A surface that combines exposed strand edges, greasy side chains and a heavily charged helix poses a mixed chemical problem: a partner must pair with backbone, bury nonpolar groups and accommodate charges all at once. Here the surface belongs to prefoldin subunit beta from a Candidatus Helarchaeota archaeon, and the partner is a 68-residue minibinder.

Target: MAKISPQMQQNLIQLQQLQQKMEILVTQRLQLDRELKETERALAELEPLDANALVYKTIGAILVKANRDKVKEELNDRKETLDMRIKTIMRQEERAKNDLEEKRKVVQAALQQSQVGGMGGGFPGPM

Starting binder: SSPPEVIRVRPRPPVTLIAILREDDDGRITVTLHGPRPRRRLRTPGELGDPAAIRRALERALEAVYRR

Predicted complex (target, then binder):
Amino acid sequence: MAKISPQMQQNLIQLQQLQQKMEILVTQRLQLDRELKETERALAELEPLDANALVYKTIGAILVKANRDKVKEELNDRKETLDMRIKTIMRQEERAKNDLEEKRKVVQAALQQSQVGGMGGGFPGPM
Amino acid sequence: SSPPEVIRVRPRPPVTLIAILREDDDGRITVTLHGPRPRRRLRTPGELGDPAAIRRALERALEAVYRR
Repeated sequence: MAKISPQMQQNLIQLQQLQQKMEILVTQRLQLDRELKETERALAELEPLDANALVYKTIGAILVKANRDKVKEELNDRKETLDMRIKTIMRQEERAKNDLEEKRKVVQAALQQSQVGGMGGGFPGPM
Repeated sequence: SSPPEVIRVRPRPPVTLIAILREDDDGRITVTLHGPRPRRRLRTPGELGDPAAIRRALERALEAVYRR
């Protein structure tokens, strides 16, 4: 392996950091997606039940009998919050994806220039 | 008589649990417990008019959460 320049070392480090950032964001979104689906399933199960349906909800270390309509309202509010957080994460993912693609192009171009210049000596291209 | 108002949960669950009870056509209570992964669904004998049956159904569902 030929020696890599300090610039290339920094580019590779930044590429790794962007890849890790992307992985973290995707993981966070997938967790929120799962929580949203679970919320929607609970709402779907409550929907055909009447107001007198038996619903229980935890408060700390106790499971307390709860009003079906109030639980439905709470889950709808949670759904709205999850929708907003997912949209925020998706915007962050799009920015990270674009940054990652740009950095990959820089690294690829630098590697190709180094390979072409290595046989002729001197500088392999623009500086 | 009235359904149980409070059932103790030990240990404290790491997430909010929501239990939904339905009476099936075959004389059983279905408890769907939202919060654990995976979601838990258990069927026990009894009717929703029977407070003891409700307590048993909820306690059985909670046991399934804490069983390995």

Every structure and binding outcome here comes from prediction, with no laboratory test. Edits always refer to the binder, and each variant is made from and compared with the incumbent, the best design so far.

## Variant 1

Is V9F+I20E+L62W predicted to retain, exceed or fall short of the starting design's binding? It falls short. Strand residue I20 packs against target E45 and L46, whereas E20 meets only target L49, and acid near acid may be unwelcome. F9 loses packing on target A61 and I62, though helix residue W62 gains contacts.

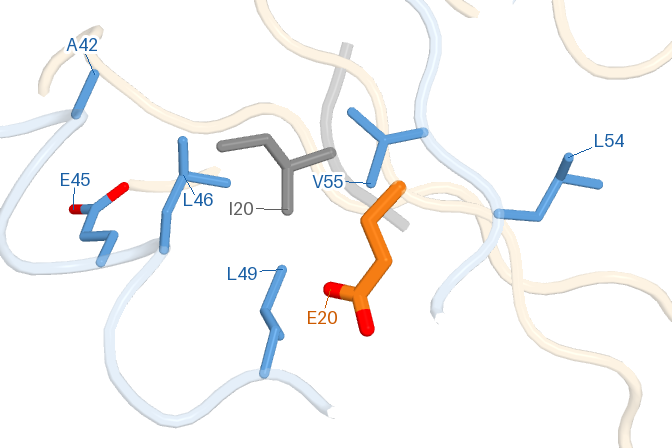
I20E near target E45, L46 and L49, with the old side chain gray, the new one orange and target residues blue. The close-ups each come from a single predicted structure, whose polar contacts are dashed; a bond that most other predictions lack is treated as absent in the text.

## Variant 2

Does E5K+P11A+P38R leave predicted binding better or worse? Better, and all three loop edits are carried forward. K5 keeps the backbone bond to target K65, while A11 and R38 only graze the target. The gain may be indirect: binder R37 forms a salt bridge with target E35, and binder L62 settles against target L63.

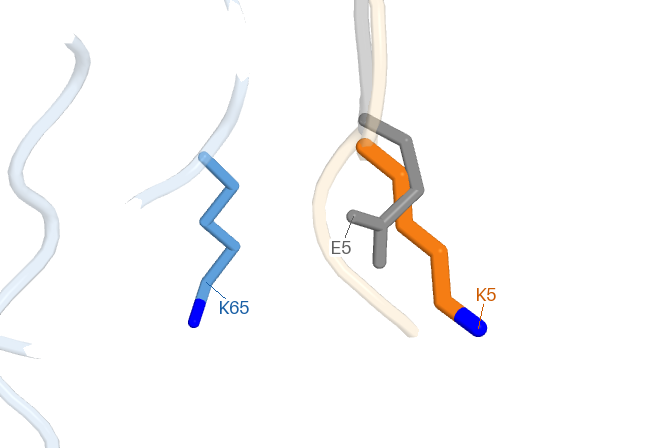
E5K beside target K65.

## Variant 3

Does P4V+V6L+P36Y rate as positive, negative or null for predicted affinity? Negative, most likely. V4 adds packing on target Y56, but strand residue 6 shifts from target I62 to V64. Y36 makes no lasting contact, and neighboring R37 loses its salt bridge, perhaps because the loop rearranges without proline.

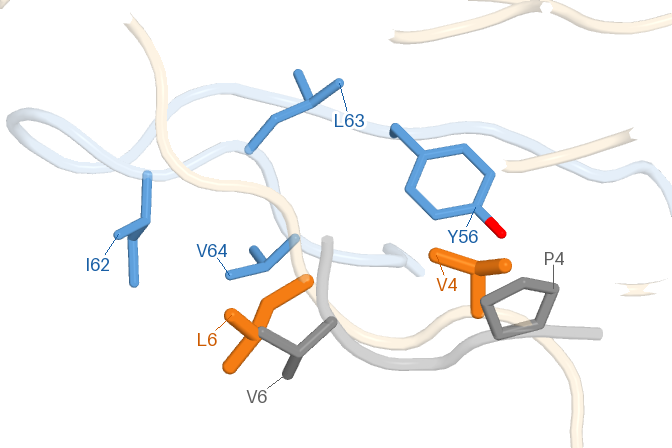
V6L and P4V near target Y56, I62 and V64.

## Variant 4

How would you describe the modelled impact of I7Y+V15I+A19P? Strongly negative, most likely. Y7 still pairs with target L63, and I15 hardly touches the target. P19 keeps a backbone bond to target Y56 and adds packing, but proline lacks an amide hydrogen and plausibly strains the strand pairing.

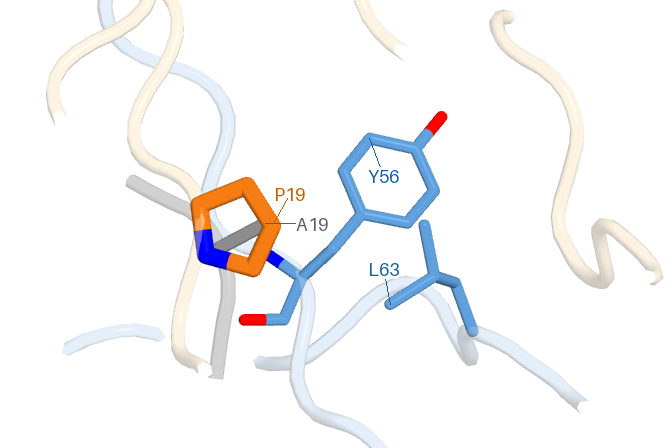
A19P beside target Y56 and L63.

## Variant 5

What is the expected binding outcome of R8G+A19K+L21M? Probably greatly diminished binding. The variant cannot be placed reliably, so its contacts are unknown. In the incumbent, R8 contributes little contact, but A19 and L21 pair with target Y56 and L54, making disruption of their strand a reasonable guess.

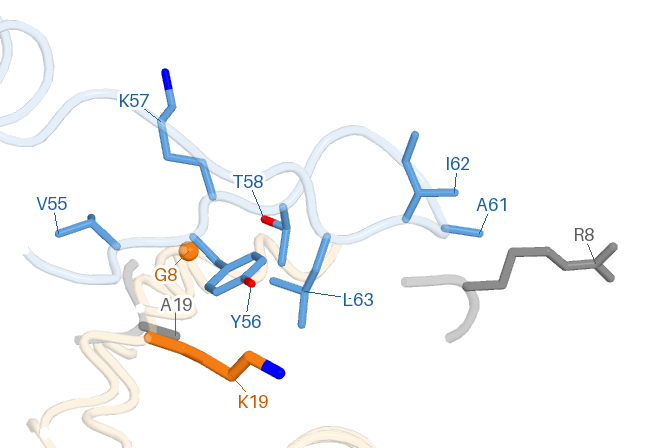
R8G and A19K laid onto the incumbent's pose, near target Y56, A61 and I62.

## Variant 6

Should T16E+R37T+R39S match, exceed or fall short of the incumbent's predicted binding? It exceeds it and becomes the incumbent. Binder R37 and R39 sit close to target R34 and R41, so replacing them plausibly relieves repulsion, despite sacrificing the bridge to target E35. T37 packs on target R34 and E35, the backbone of S39 bonds to target E38, and binder R22 bridges to target E45. E16 makes only light contact.

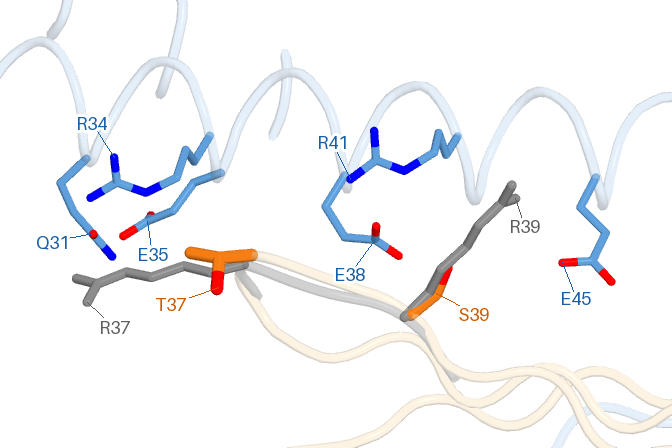
R37T and R39S near target R34, E35, E38 and R41.

## Variant 7

Is binding expected to be better or worse with E16F+H34M+G35A? Far worse. Strand residue H34 hydrogen-bonds to target E38 and E45, while M34 only packs, possibly leaving those carboxylates poorly satisfied. Binder R22 also loses its salt bridge. F16 gains contact with target L75, and A35 changes little.

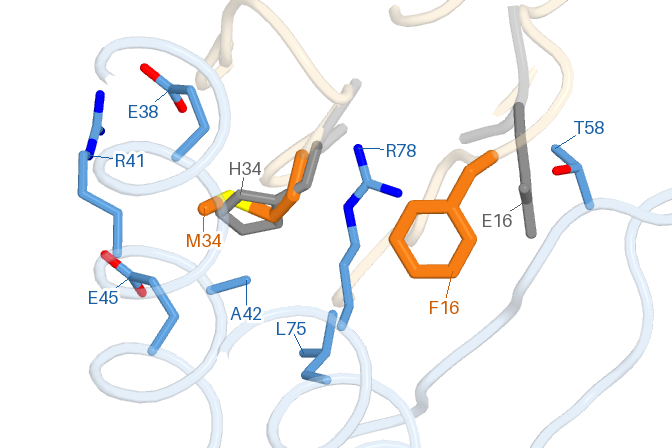
H34M and E16F near target E38, E45 and L75.

## Variant 8

Is R12S+P13M+L62F positive, negative or null for computed affinity? Null, most likely. Loop positions 12 and 13 give up packing on target G60 and T58, while F62 reaches T58 and binder E16 bridges to target K57 and R78. The loop contacts are apparently minor or replaceable.

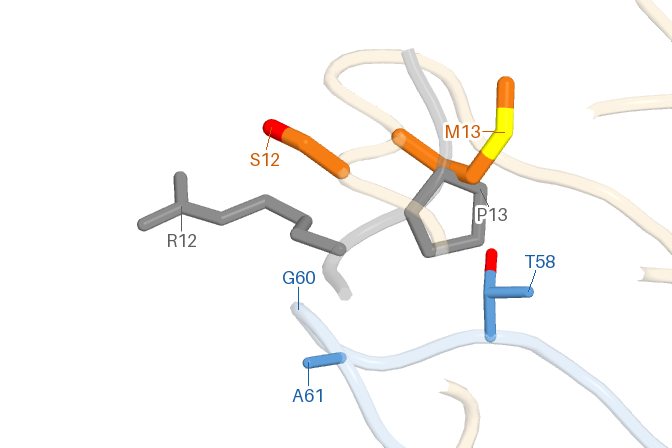
P13M and R12S near target T58 and G60.

## Variant 9

What impact is predicted for E16A+R22E+L58F? A negative one, most likely. At strand position 22, a salt bridge with target E45 becomes a meeting of like charges, and binder H34 loses its bond to that glutamate. Helix residue 58 also stops packing on target Y56; A16 remains marginal.

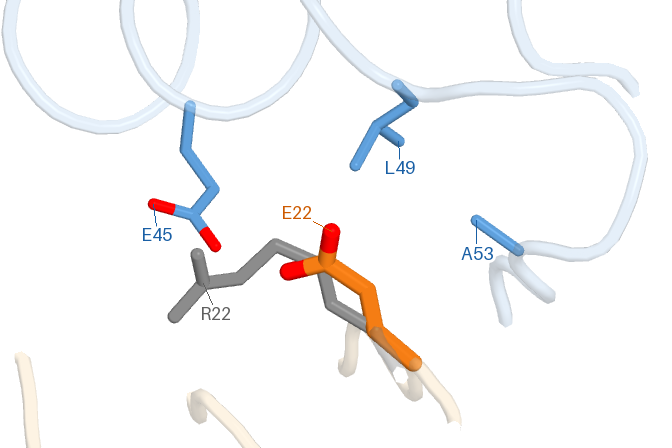
R22E near target E45 and L49.

## Variant 10

What binding outcome is expected from V9A+P13M+L58I? Probably unchanged binding. A9 loses side-chain packing but keeps its backbone bond to target A61, which may matter more. M13 adds a backbone bond to target G60, and I58 covers target Y56 and L63 as leucine does.

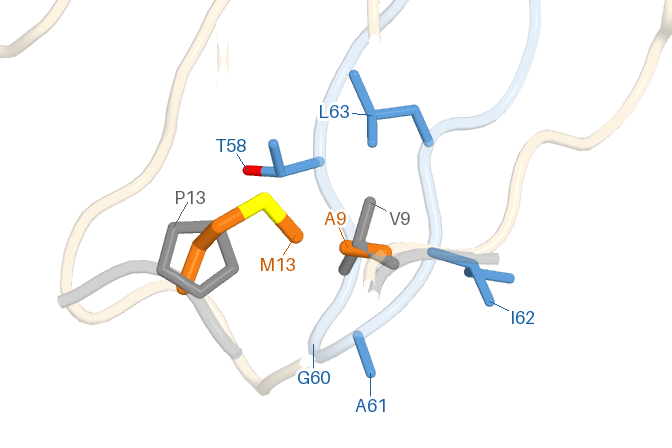
V9A and P13M near target G60, A61 and L63.

## Variant 11

Does I7L+L17T+H34D retain, exceed or fall short of the incumbent's modelled binding? It falls far short. L7 and T17 preserve their strand pairing. D34 gains a salt bridge with target R78 but loses histidine's bonds to target E38 and E45; a carboxylate probably suits those acidic neighbors poorly.

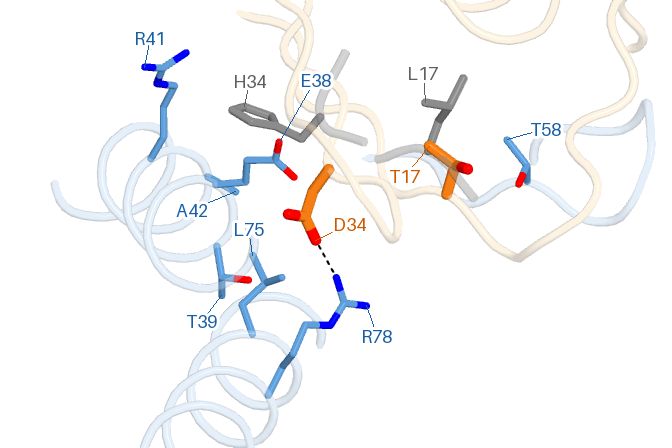
H34D and L17T near target E38, T58 and R78.

## Variant 12

Does P4E+R8L+H34W make predicted binding better or worse? Much worse. W34 packs broadly on the target helix without histidine's hydrogen bonds. E4 still bonds to target Y56 and L8 has no stable contact, but binder P3 and K5 let go of target K65, so either region could be responsible.

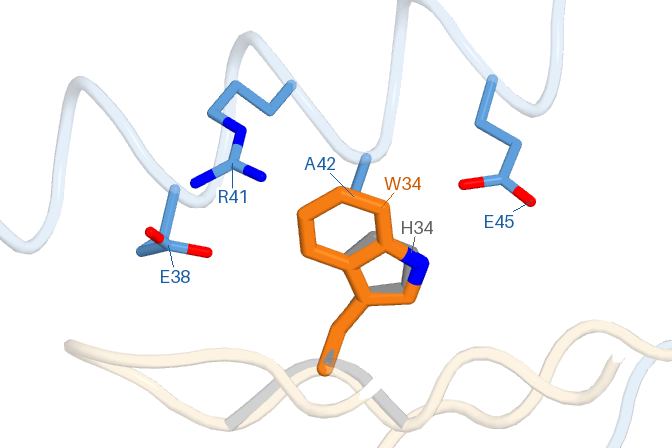
H34W against target E38, R41, A42 and E45.

## Variant 13

How does K5E+I18D+T32K rate for predicted affinity? Negative, most likely. D18 trades packing on target V71 and L75 for a salt bridge with target K57, probably poor compensation for lost nonpolar burial. K32 replaces a hydrogen bond to target E45 with a bridge, but binder H34 loses its bond there. E5 stays paired.

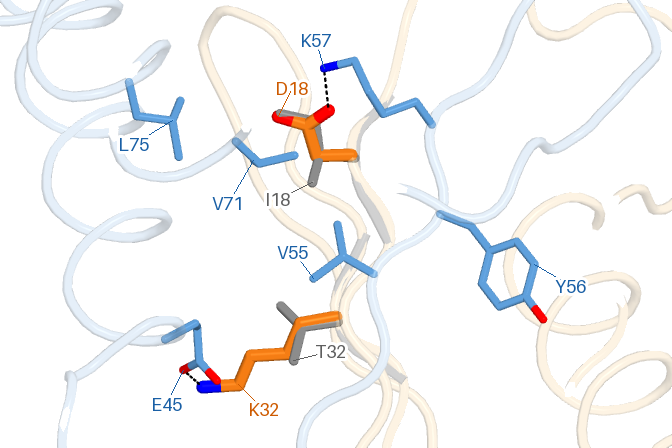
I18D and T32K near target E45, K57, V71 and L75.

## Variant 14

How would you describe the computed impact of R12K+A19S+L48M? Negative, most likely. K12, S19 and M48 keep their predecessors' contacts with target G60, Y56 and L54, respectively. Binder P3 and I54 lose some packing, but the contacts offer no clear explanation.

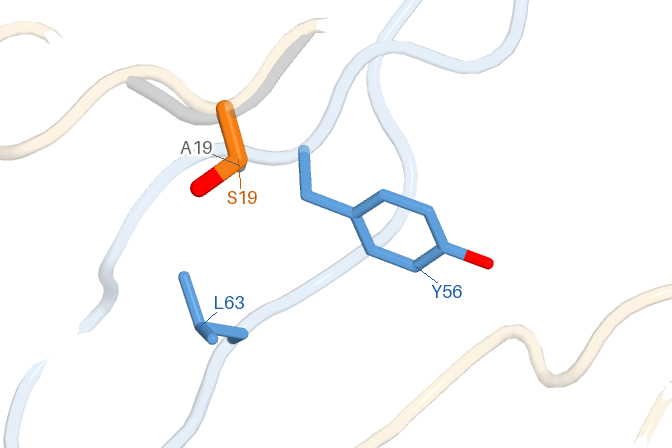
A19S beside target Y56 and L63.

## Variant 15

What is the expected outcome of K5E+I7V+H34Y? Probably unchanged binding. E5 and V7 keep their backbone bonds. Y34 loses the bond to target E38 but hydrogen-bonds to target E45, which the methionine, aspartate and tryptophan variants fail to do. That bond may explain the tolerance.

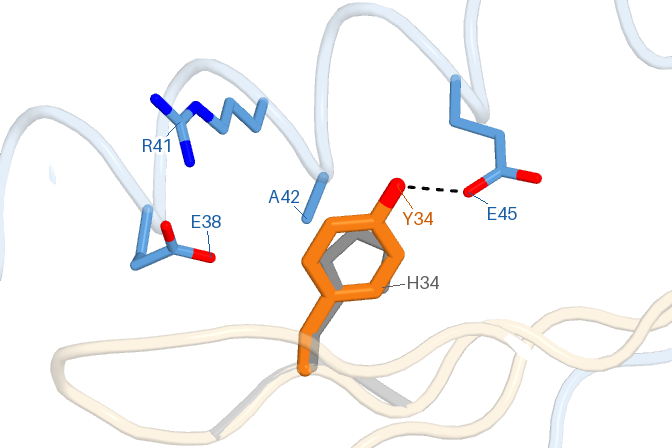
H34Y near target R41, A42 and E45.

## Variant 16

Is I7R+V9A+I20F predicted to retain, exceed or fall short of the incumbent's binding? It falls short. F20 extends its packing to target A42, L49 and V55, yet binder positions 5, 7 and 9 all lose their backbone bonds. V9A is tolerated in variant 10, which points toward R7 or the bulkier F20.

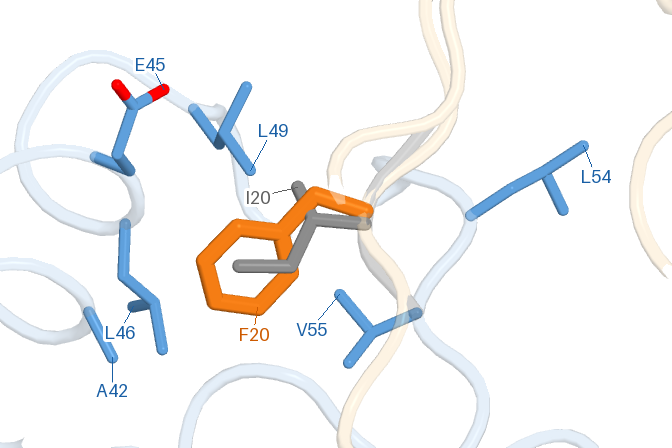
I20F among target A42, E45, L46, L49 and V55.

## Variant 17

Does V6A+I7V+R38Q leave modelled binding better or worse? Neither; it looks about equal. A6 gives up packing on target I62, V7 keeps its backbone bond to target L63, and Q38, like arginine, only brushes target E38. Backbone pairing again appears to count for more than side-chain size.

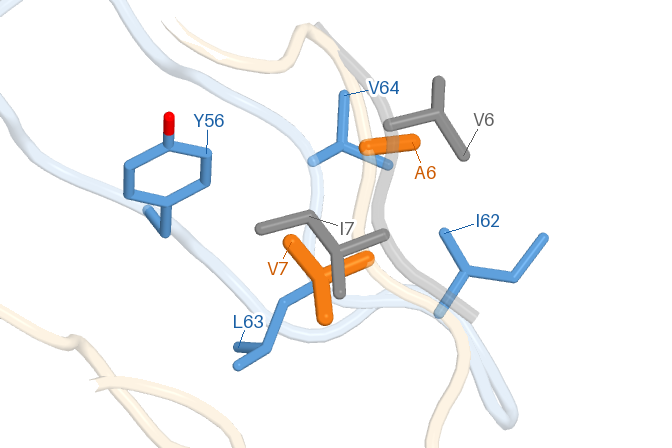
I7V and V6A near target I62, L63 and V64.

## Variant 18

Is A19G+H34F+L48R positive, negative or null for expected affinity? Strongly negative, most likely. F34 packs like tyrosine but lacks the hydroxyl to bond with target E45. Loop residue 48 abandons target L54, and G19, though still paired with target Y56, may loosen the strand. Any of these could contribute.

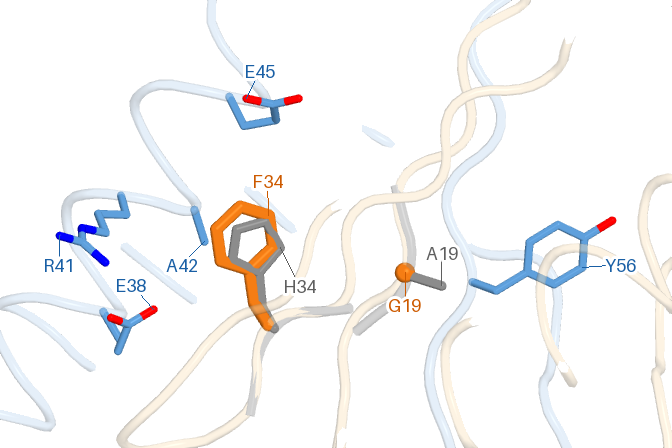
H34F and A19G near target E45 and Y56.

## Variant 19

What is the predicted impact of K5G+E16F+L48Q? Strongly negative, most likely. G5 stays paired with target K65, but polar Q48 loses leucine's packing on target L54. F16 contacts target T58 and L63 while binder L17 loses a bond to T58, suggesting a disturbed strand.

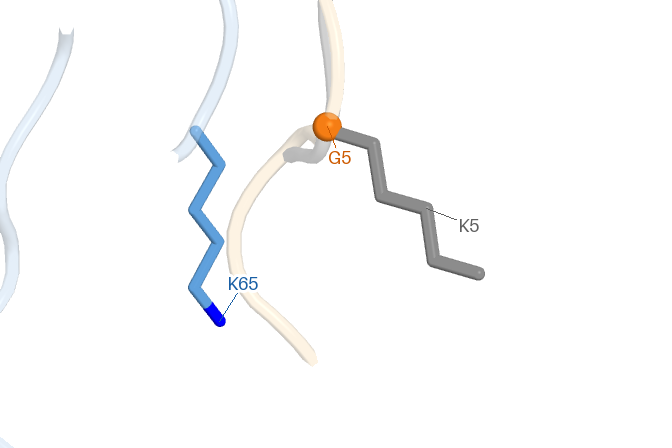
K5G beside target K65.

## What the target wants

The best design overall is variant 6, which carries E5K+P11A+T16E+R37T+P38R+R39S and is predicted to bind better than the start, with a confidently modelled interface.

Final binder: SSPPKVIRVRARPPVELIAILREDDDGRITVTLHGPTRSRRLRTPGELGDPAAIRRALERALEAVYRR

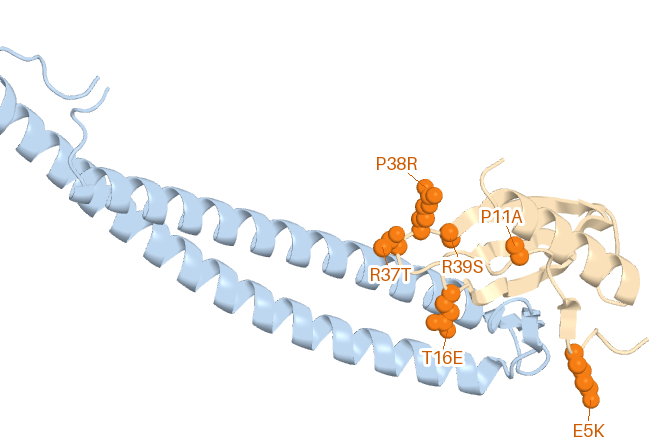
The final complex, with the target pale blue, the binder pale orange and changed side chains as orange spheres.

Because edits come in groups, preferences at single positions are inferences. The predictions favor backbone pairing along two edges: binder 5, 7 and 9 with target K65, L63 and A61, and binder 17, 19 and 21 with target T58, Y56 and L54. Smaller side chains are tolerated at binder 6, 7 and 9, whereas every variant replacing A19 fares worse.

They favor nonpolar packing from binder I18 on target V71 and L75, I20 on target L46, L21 and L48 on target L54, and leucine or isoleucine at 58 on target Y56 and L63. Facing the target helix, they favor binder R22, T32 and histidine or tyrosine at 34 bonding to target E45, with small neutral residues at binder 37 and 39.

The things to avoid are acids at binder 18, 20, 22 and 34, arginines facing the target's arginines, phenylalanine at 16, polar residues at 48, and extra packing bought at the cost of hydrogen bonds.